A tryptophan, with its broad aromatic ring, marked the binding site on this target, a PKD domain-containing protein from Microbacteriaceae. The binder was a 63-residue minibinder. All structures and binding outcomes described here came from computation, and none was measured.

Target sequence: MTVVTLADIARFRPAPGIQRMEPDGWVVVGLPANIYSIVDTQIVAGELLGQSADVRFTPVAWQWNYGDGTAATLPTRGGTWAALGLREFDATPTSHSYQRAGSYTIRLSIVYRAEYRIAQGPFTPIAGTITLPANELHIIASGAKTVLVDRDCTVAPRGPGC

Starting binder: MKKKLKVTIDGMPPEYYKSLARVYEEELTRKLGSEFEVLKVEIEDLPGGRARFNIYLEEKEER

Folding the sequences together gives this model.
């Protein structure tokens, strides 16, 4: 008869998720920056309705704000290039490319579904989701500069490519 | 007549030099319609543990 709500479990919280990136803190304009998270399903013990209880938090969505006016809600935590079997600077399911040089703050919020159990009983779904922030990333994006190199260094010894 | 290009990138950790060279070799070959080859990469130290990469490329002649 009693329906457990998200308000009822307000004192249960998972450890914060972590976002990371490759390269760490640095981006080349126009190339993918691999931004990913470290987060998994967690069971948090506590007391609910005067009894020992567990709440299971399952990440189900990732809300990235890239600090450049763009944002995405993604279905995966991502991973390193190595873990995904990709080459460095390949696009990943969670990568982002910046179009202008500058400093950016990347924000992540992780959406969790919750379930509870009393004592050692079965887990019961709780309606709704909980959205919790992860750490921020502060990054610098730099442009690449391409120039035609002067072929005659004896005439212009300080020219491009000499 | 071979084109020679220099790509300069600031602020990346030094260990990415091989991947950056590959990326720009592929990108310039695609963008310019001629095959380019990396001849060398120079790495200069910058303040704060950063590096400047100078990637030198030359157009391959087609026979």

In the starting model, the binder's first strand paired through backbone hydrogen bonds with target Lys145, Val147 and Val149. Binder Met12 and Pro13 rested on the tryptophan, Trp26, while the binder's helix covered target Leu31, Arg87, Glu88 and Phe89. Each candidate carried several replacements in the binder and was compared with the baseline, the best design up to that point.

The first candidate combined Lys4→Glu, Ile9→Met and Met12→Phe, and it ranked far worse. On the binder's first strand, Glu4 gained a salt bridge to target Arg151, and Met9 kept the isoleucine's partners. Phe12, however, held only target Trp26 and Val28, losing Pro23 and Phe89, and binder Tyr24 left target Leu31 and Ala144. A rigid ring may have fitted poorly where methionine could bend.

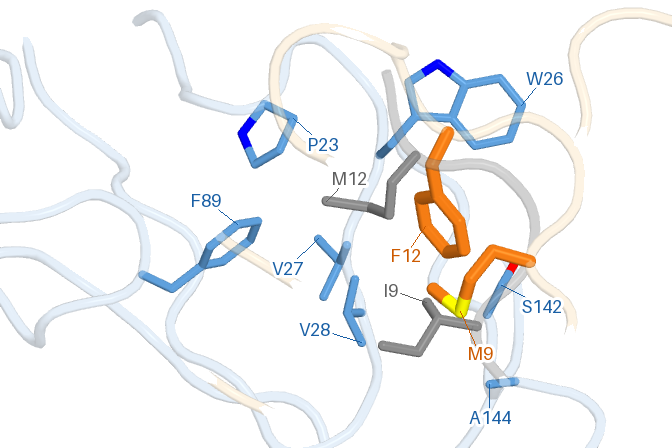
Met12→Phe and Ile9→Met near target Trp26, Val28, Phe89 and Ala144, with old side chains in gray, new ones in orange and target residues in blue. Dashes in these pictures mark polar contacts in a single prediction; the description keeps to bonds found in a majority of the models.

With Met12→Ala, Ser19→Ala and Leu39→Glu, predicted affinity was higher. Ala12 touched only target Trp26, which binder Ile9 now reached too. In the helix, Ala19 gave up a hydrogen bond to target Glu88 but still lay against it and Phe89, while binder Arg22 gained a salt bridge to Glu88. Glu39 made no lasting contact. Small side chains may have let the binder settle closer, though no single replacement could be credited. All three entered the baseline.

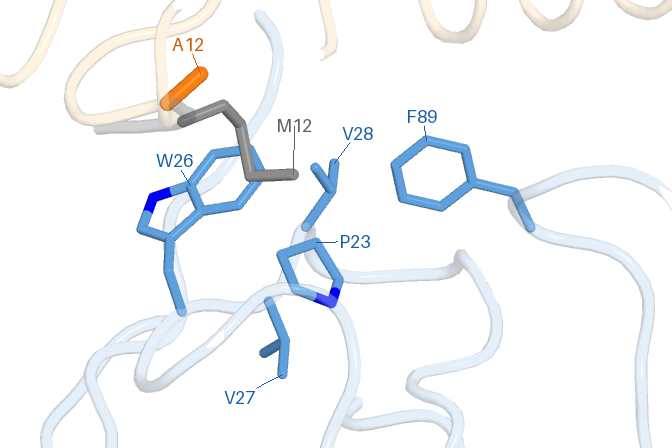
Met12→Ala beside target Pro23, Trp26, Val28 and Phe89.

Val7→Ala, Gly11→Thr and Tyr24→Gln were expected to hurt badly. The candidate could not be placed reliably on the target, so only the old contacts offered clues. Binder Val7 had leaned on target Thr146, the Gly11 backbone had bonded to Trp26, and Tyr24 had covered Leu31 and Ala144. Lost nonpolar surface and crowding near the tryptophan were both plausible causes.

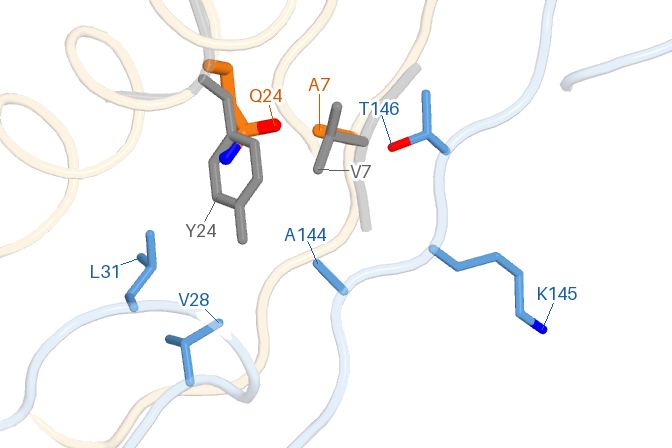
Tyr24→Gln and Val7→Ala, overlaid on the earlier design's pose, near target Leu31, Ala144 and Thr146.

The modelled interface deteriorated sharply with Thr8→Glu, Leu20→Trp and Tyr24→Arg. Glu8 preserved the backbone pairing with target Lys145. In the helix, Trp20 kept target Phe89 but exchanged Trp26 for Val28 and Ala144, which binder Ile9 no longer touched. Arg24 traded the tyrosine's nonpolar contacts for a hydrogen bond to target Thr146, probably a poor substitute for covering a hydrophobic patch.

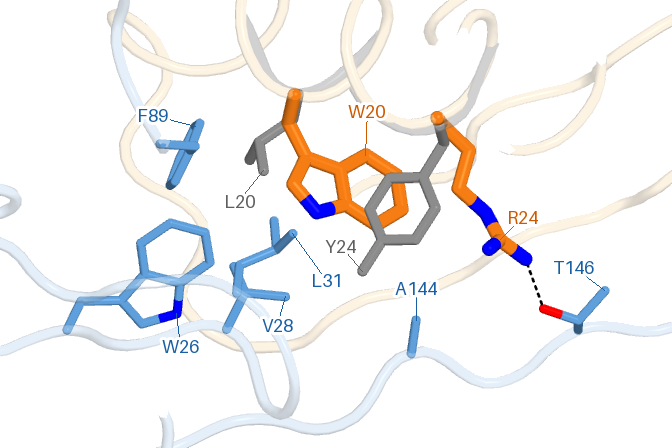
Leu20→Trp and Tyr24→Arg among target Trp26, Val28, Leu31, Phe89, Ala144 and Thr146.

A candidate with Lys4→Met, Lys6→Leu and Val7→Glu, all on the first strand, ranked worse. Met4 added contacts with target Arg151 and Pro160. Leu6 kept the strand pairing but lost the lysine's hydrogen bond to the target Gly161 backbone. Glu7 hydrogen-bonded to target Thr146, yet sheltering a charge at a formerly nonpolar contact may have cost more than that bond returned.

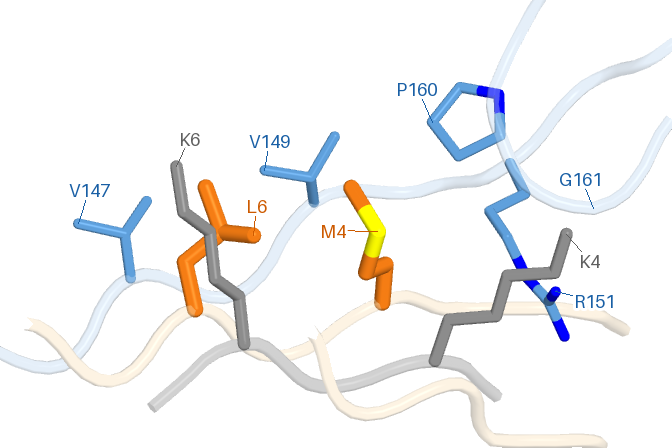
Lys4→Met and Lys6→Leu near target Val147, Val149, Arg151 and Gly161.

Predicted affinity was much lower after Ile9→Ser, Gly11→Asp and Glu27→Asp. Binder Ile9 had bridged target Trp26 and Ala144, and Gly11 had formed a backbone hydrogen bond to Trp26; their replacements only grazed the tryptophan. Binder Asp10 also lost its bond to target Ser142, while position 27 stayed clear of the target. This end of the strand seemed to need nonpolar bulk at 9 and a close backbone approach at 11.

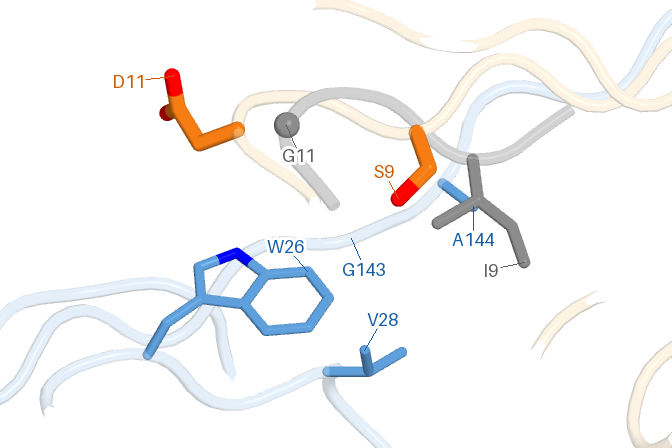
Ile9→Ser and Gly11→Asp beside target Trp26, Val28 and Ala144.

Leu5→Val, Ala19→Ile and Glu26→Ser together ranked far worse. Val5 still met target Leu148, and Ile19 still met Glu88 and Phe89. The losses lay along the helix, where Ser26 could not sustain the salt bridge to target Arg87, and binder Arg22 lost both Arg87 and its bond to the Glu88 backbone. The acid may have been needed to offset those neighbouring arginines, or the isoleucine may have pushed the helix away.

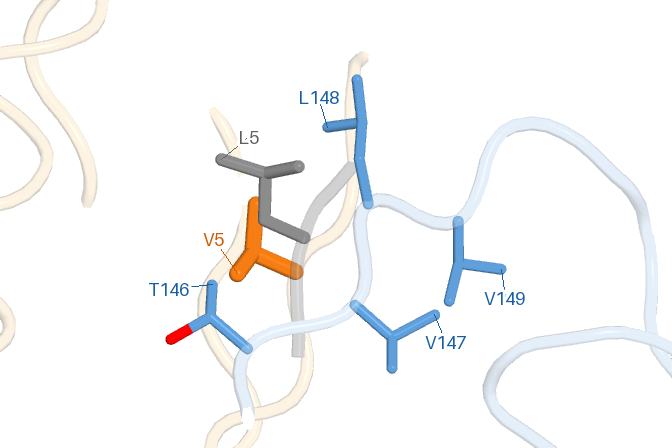
Leu5→Val near target Thr146, Val147 and Leu148.

Asp10→Arg, Leu20→Ile and Leu28→Tyr left predicted affinity essentially unchanged. The Arg10 backbone kept its bond to target Ser142 and added one to Trp26. Ile20 met target Trp26 and Phe89 as leucine had, and Tyr28 hydrogen-bonded to Thr146, which leucine had only brushed. Binder Tyr24, meanwhile, lost target Leu31. Gains and losses may have cancelled, and the baseline stayed as it was.

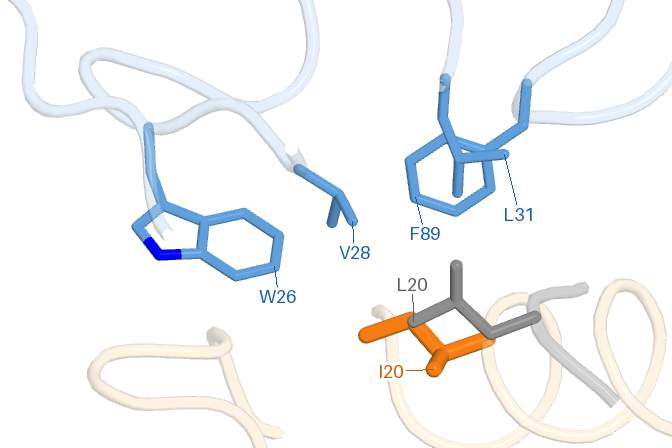
Leu20→Ile among target Trp26, Val28, Leu31 and Phe89.

Next came Ile9→Glu, Gly11→Ala and Glu26→Asn, which were expected to hurt severely. No trustworthy binding arrangement emerged. The replacements put a charge where isoleucine had met target Trp26 and Ala144, added a methyl group where glycine had approached Trp26, and removed the charge that paired with Arg87. Any of these could have been responsible.

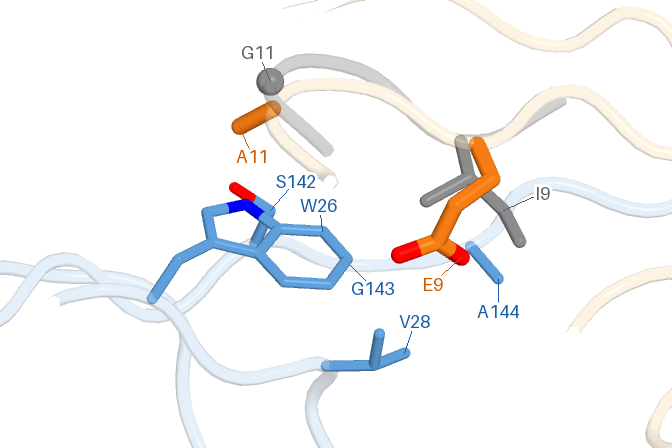
Ile9→Glu and Gly11→Ala, superimposed on the earlier design's pose, near target Trp26, Val28 and Ala144.

With Asp10→Glu, Tyr16→Ile and Glu27→Asn, the modelled interface deteriorated. The Glu10 backbone bonded to target Trp26 as well as Ser142, and Asn27 only skimmed Leu31. The clearest loss was in the loop before the helix, where binder Tyr16 had spanned target Pro23 and Phe89 but Ile16 reached only Phe89. Aromatic rings stack well on proline, which may explain part of the decline.

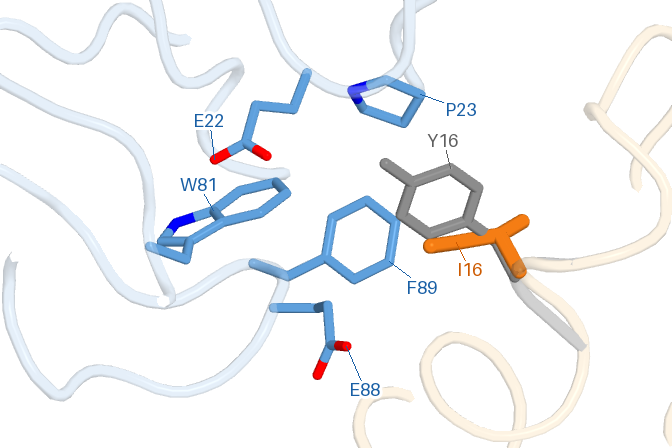
Tyr16→Ile near target Pro23, Glu88 and Phe89.

The combination of Lys6→Glu, Asp10→Ser and Ala12→Leu ranked far worse. Glu6 touched target Val149 but lost Gly161, and the Ser10 backbone bonded to Trp26 instead of Ser142. Leu12 gained no partner beyond Trp26, while binder Ile9 and Tyr24 both came away from target Ala144. As with phenylalanine earlier, bulk at position 12 may have disturbed the surrounding fit.

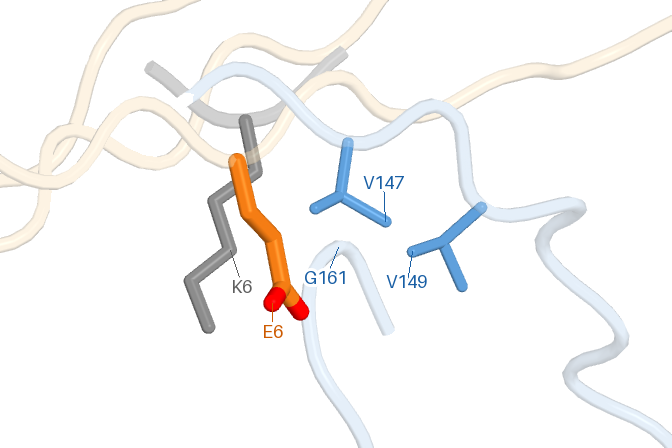
Lys6→Glu beside target Val147, Val149 and Gly161.

Lys4→Met, Glu27→Met and Leu28→Tyr were expected to help. Met4 kept the backbone pairing and laid its side chain across target Val149, Arg151 and Thr154. Tyr28 both hydrogen-bonded to target Thr146 and rested against it, whereas Met27 just brushed Leu31. Binder Glu58 also gained a salt bridge to target Arg151. Met4 and Tyr28 had each appeared in candidates that brought no gain, so the accompanying replacements evidently mattered. This candidate became the baseline.

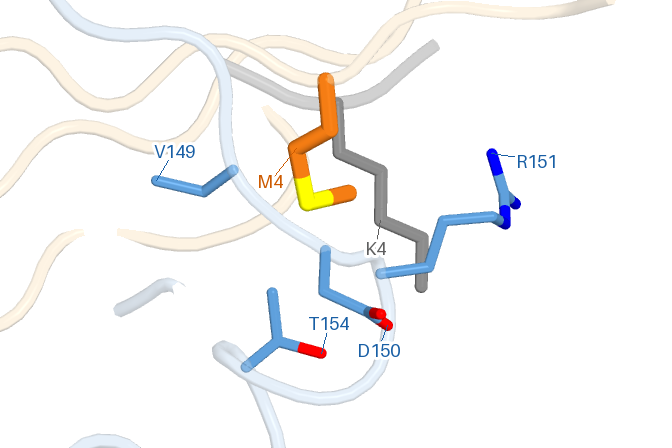
Lys4→Met near target Val149, Arg151 and Thr154.

Predicted affinity fell steeply with Gly11→Val, Ala19→Asn and Val23→Arg. The Val11 backbone still bonded to target Trp26, but binder Ile9 and Ala12 lost their hold on that residue. In the helix, Asn19 hydrogen-bonded to target Glu88 and left Phe89, while Arg23 bonded to the Phe89 backbone and left Leu31. New hydrogen bonds apparently did not repay the lost hydrophobic packing.

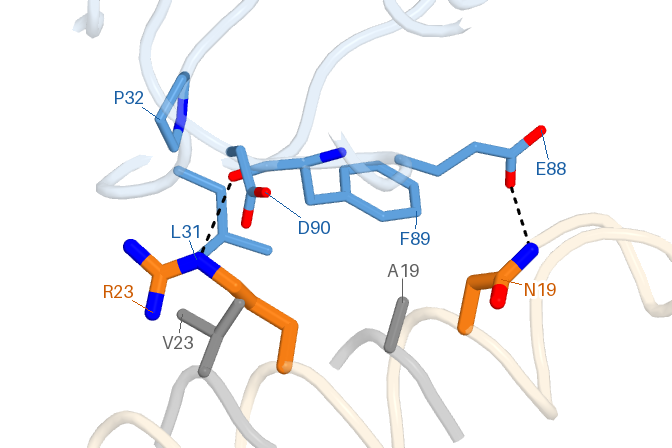
Val23→Arg and Ala19→Asn near target Leu31, Glu88 and Phe89.

A candidate carrying Met4→Val, Tyr16→Met and Lys40→Leu ranked worse. The shorter Val4 touched target Arg151 but no longer packed against Val149 or Thr154. Met16 kept target Pro23 and Phe89 but lost Glu88. On the second strand, Leu40 met target Pro160 and gave up the lysine's hydrogen bond to the Thr154 backbone. Binder Val7 and Tyr24 lost contacts too, suggesting a wider loosening.

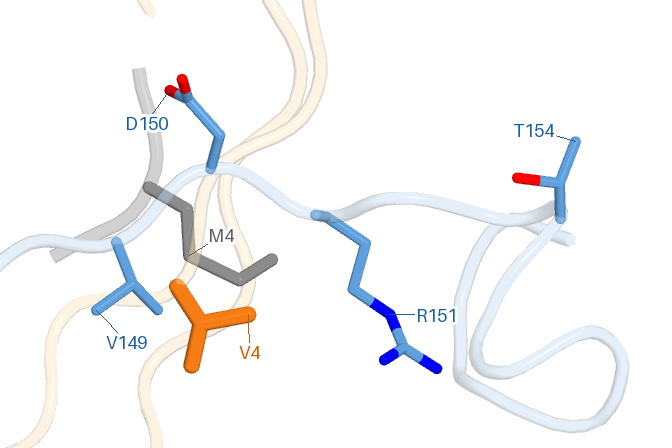
Met4→Val near target Val149, Arg151 and Thr154.

The modelled interface deteriorated greatly with Met4→Leu, Ala19→Arg and Val23→Met. Leu4 exchanged target Thr154 for Pro160, and Met23 kept Leu31 and Phe89. Arg19 formed a salt bridge with target Glu88 but left Phe89, and binder Ile9 lost Trp26 and Ala144. Isoleucine, asparagine and arginine at position 19 had now all accompanied large declines, which suggested there was little room there.

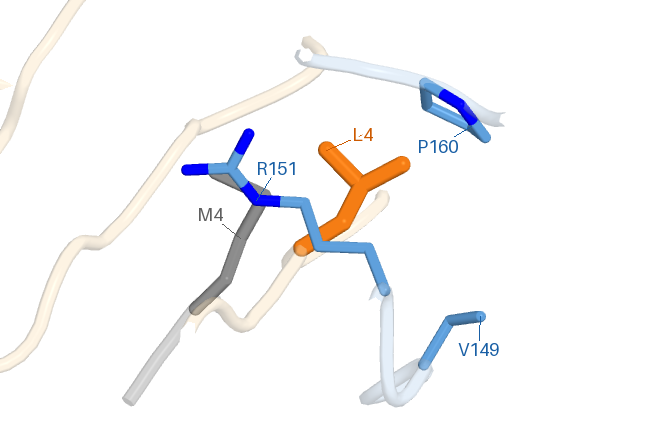
Met4→Leu, with the old binder overlaid on the new pose, near target Val149, Arg151 and Pro160.

Leu5→His, Ala12→Phe and Arg50→Ile gave a much lower predicted affinity. His5 kept target Leu148 but lost Thr146. Phe12 spread over target Trp26, Val27 and Val28, and Ile50, on the third strand, also reached Trp26. Yet binder Ile9 and Gly11 both lost their contacts with that tryptophan, so the added bulk appeared to displace the strand.

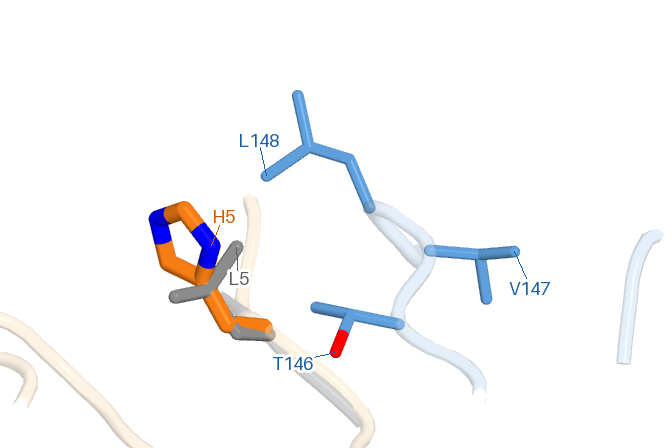
Leu5→His beside target Thr146, Val147 and Leu148.

The best design overall carried Lys4→Met, Met12→Ala, Ser19→Ala, Glu27→Met, Leu28→Tyr and Leu39→Glu. It ranked far better than the start, and its interface was predicted with confidence.

Final binder: MKKMLKVTIDGAPPEYYKALARVYEEMYTRKLGSEFEVEKVEIEDLPGGRARFNIYLEEKEER

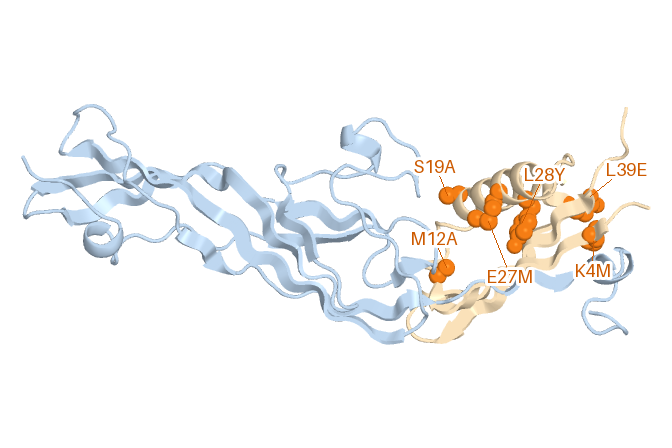
The whole final complex, with the target in pale blue, the binder in pale orange and side chains that differ from the start as orange spheres.

Because replacements always came in groups, the preferences at individual positions remained inferences. The predictions favored a binder strand paired with target Lys145, Val147 and Val149, carrying a long, flexible methionine at 4 and nonpolar Leu5 and Val7 against target Leu148 and Thr146. Around target Trp26, they favored isoleucine at 9, glycine at 11 and alanine at 12.

Over target Pro23, Leu31, Phe89 and Ala144, the predictions favored aromatic Tyr16 and Tyr24, a small Ala19, and aliphatic side chains at 20 and 23. At the margins, the best model paired binder Arg22 with target Glu88, Glu26 with Arg87, Tyr28 with Thr146, Lys40 with Thr154 and Glu58 with Arg151. The changes to avoid, on these predictions, were any side chain at 11, added bulk at 12 or 19, loss of the acid at 26, and polar or charged residues at 7, 9, 23 or 24, even when they offered a new hydrogen bond.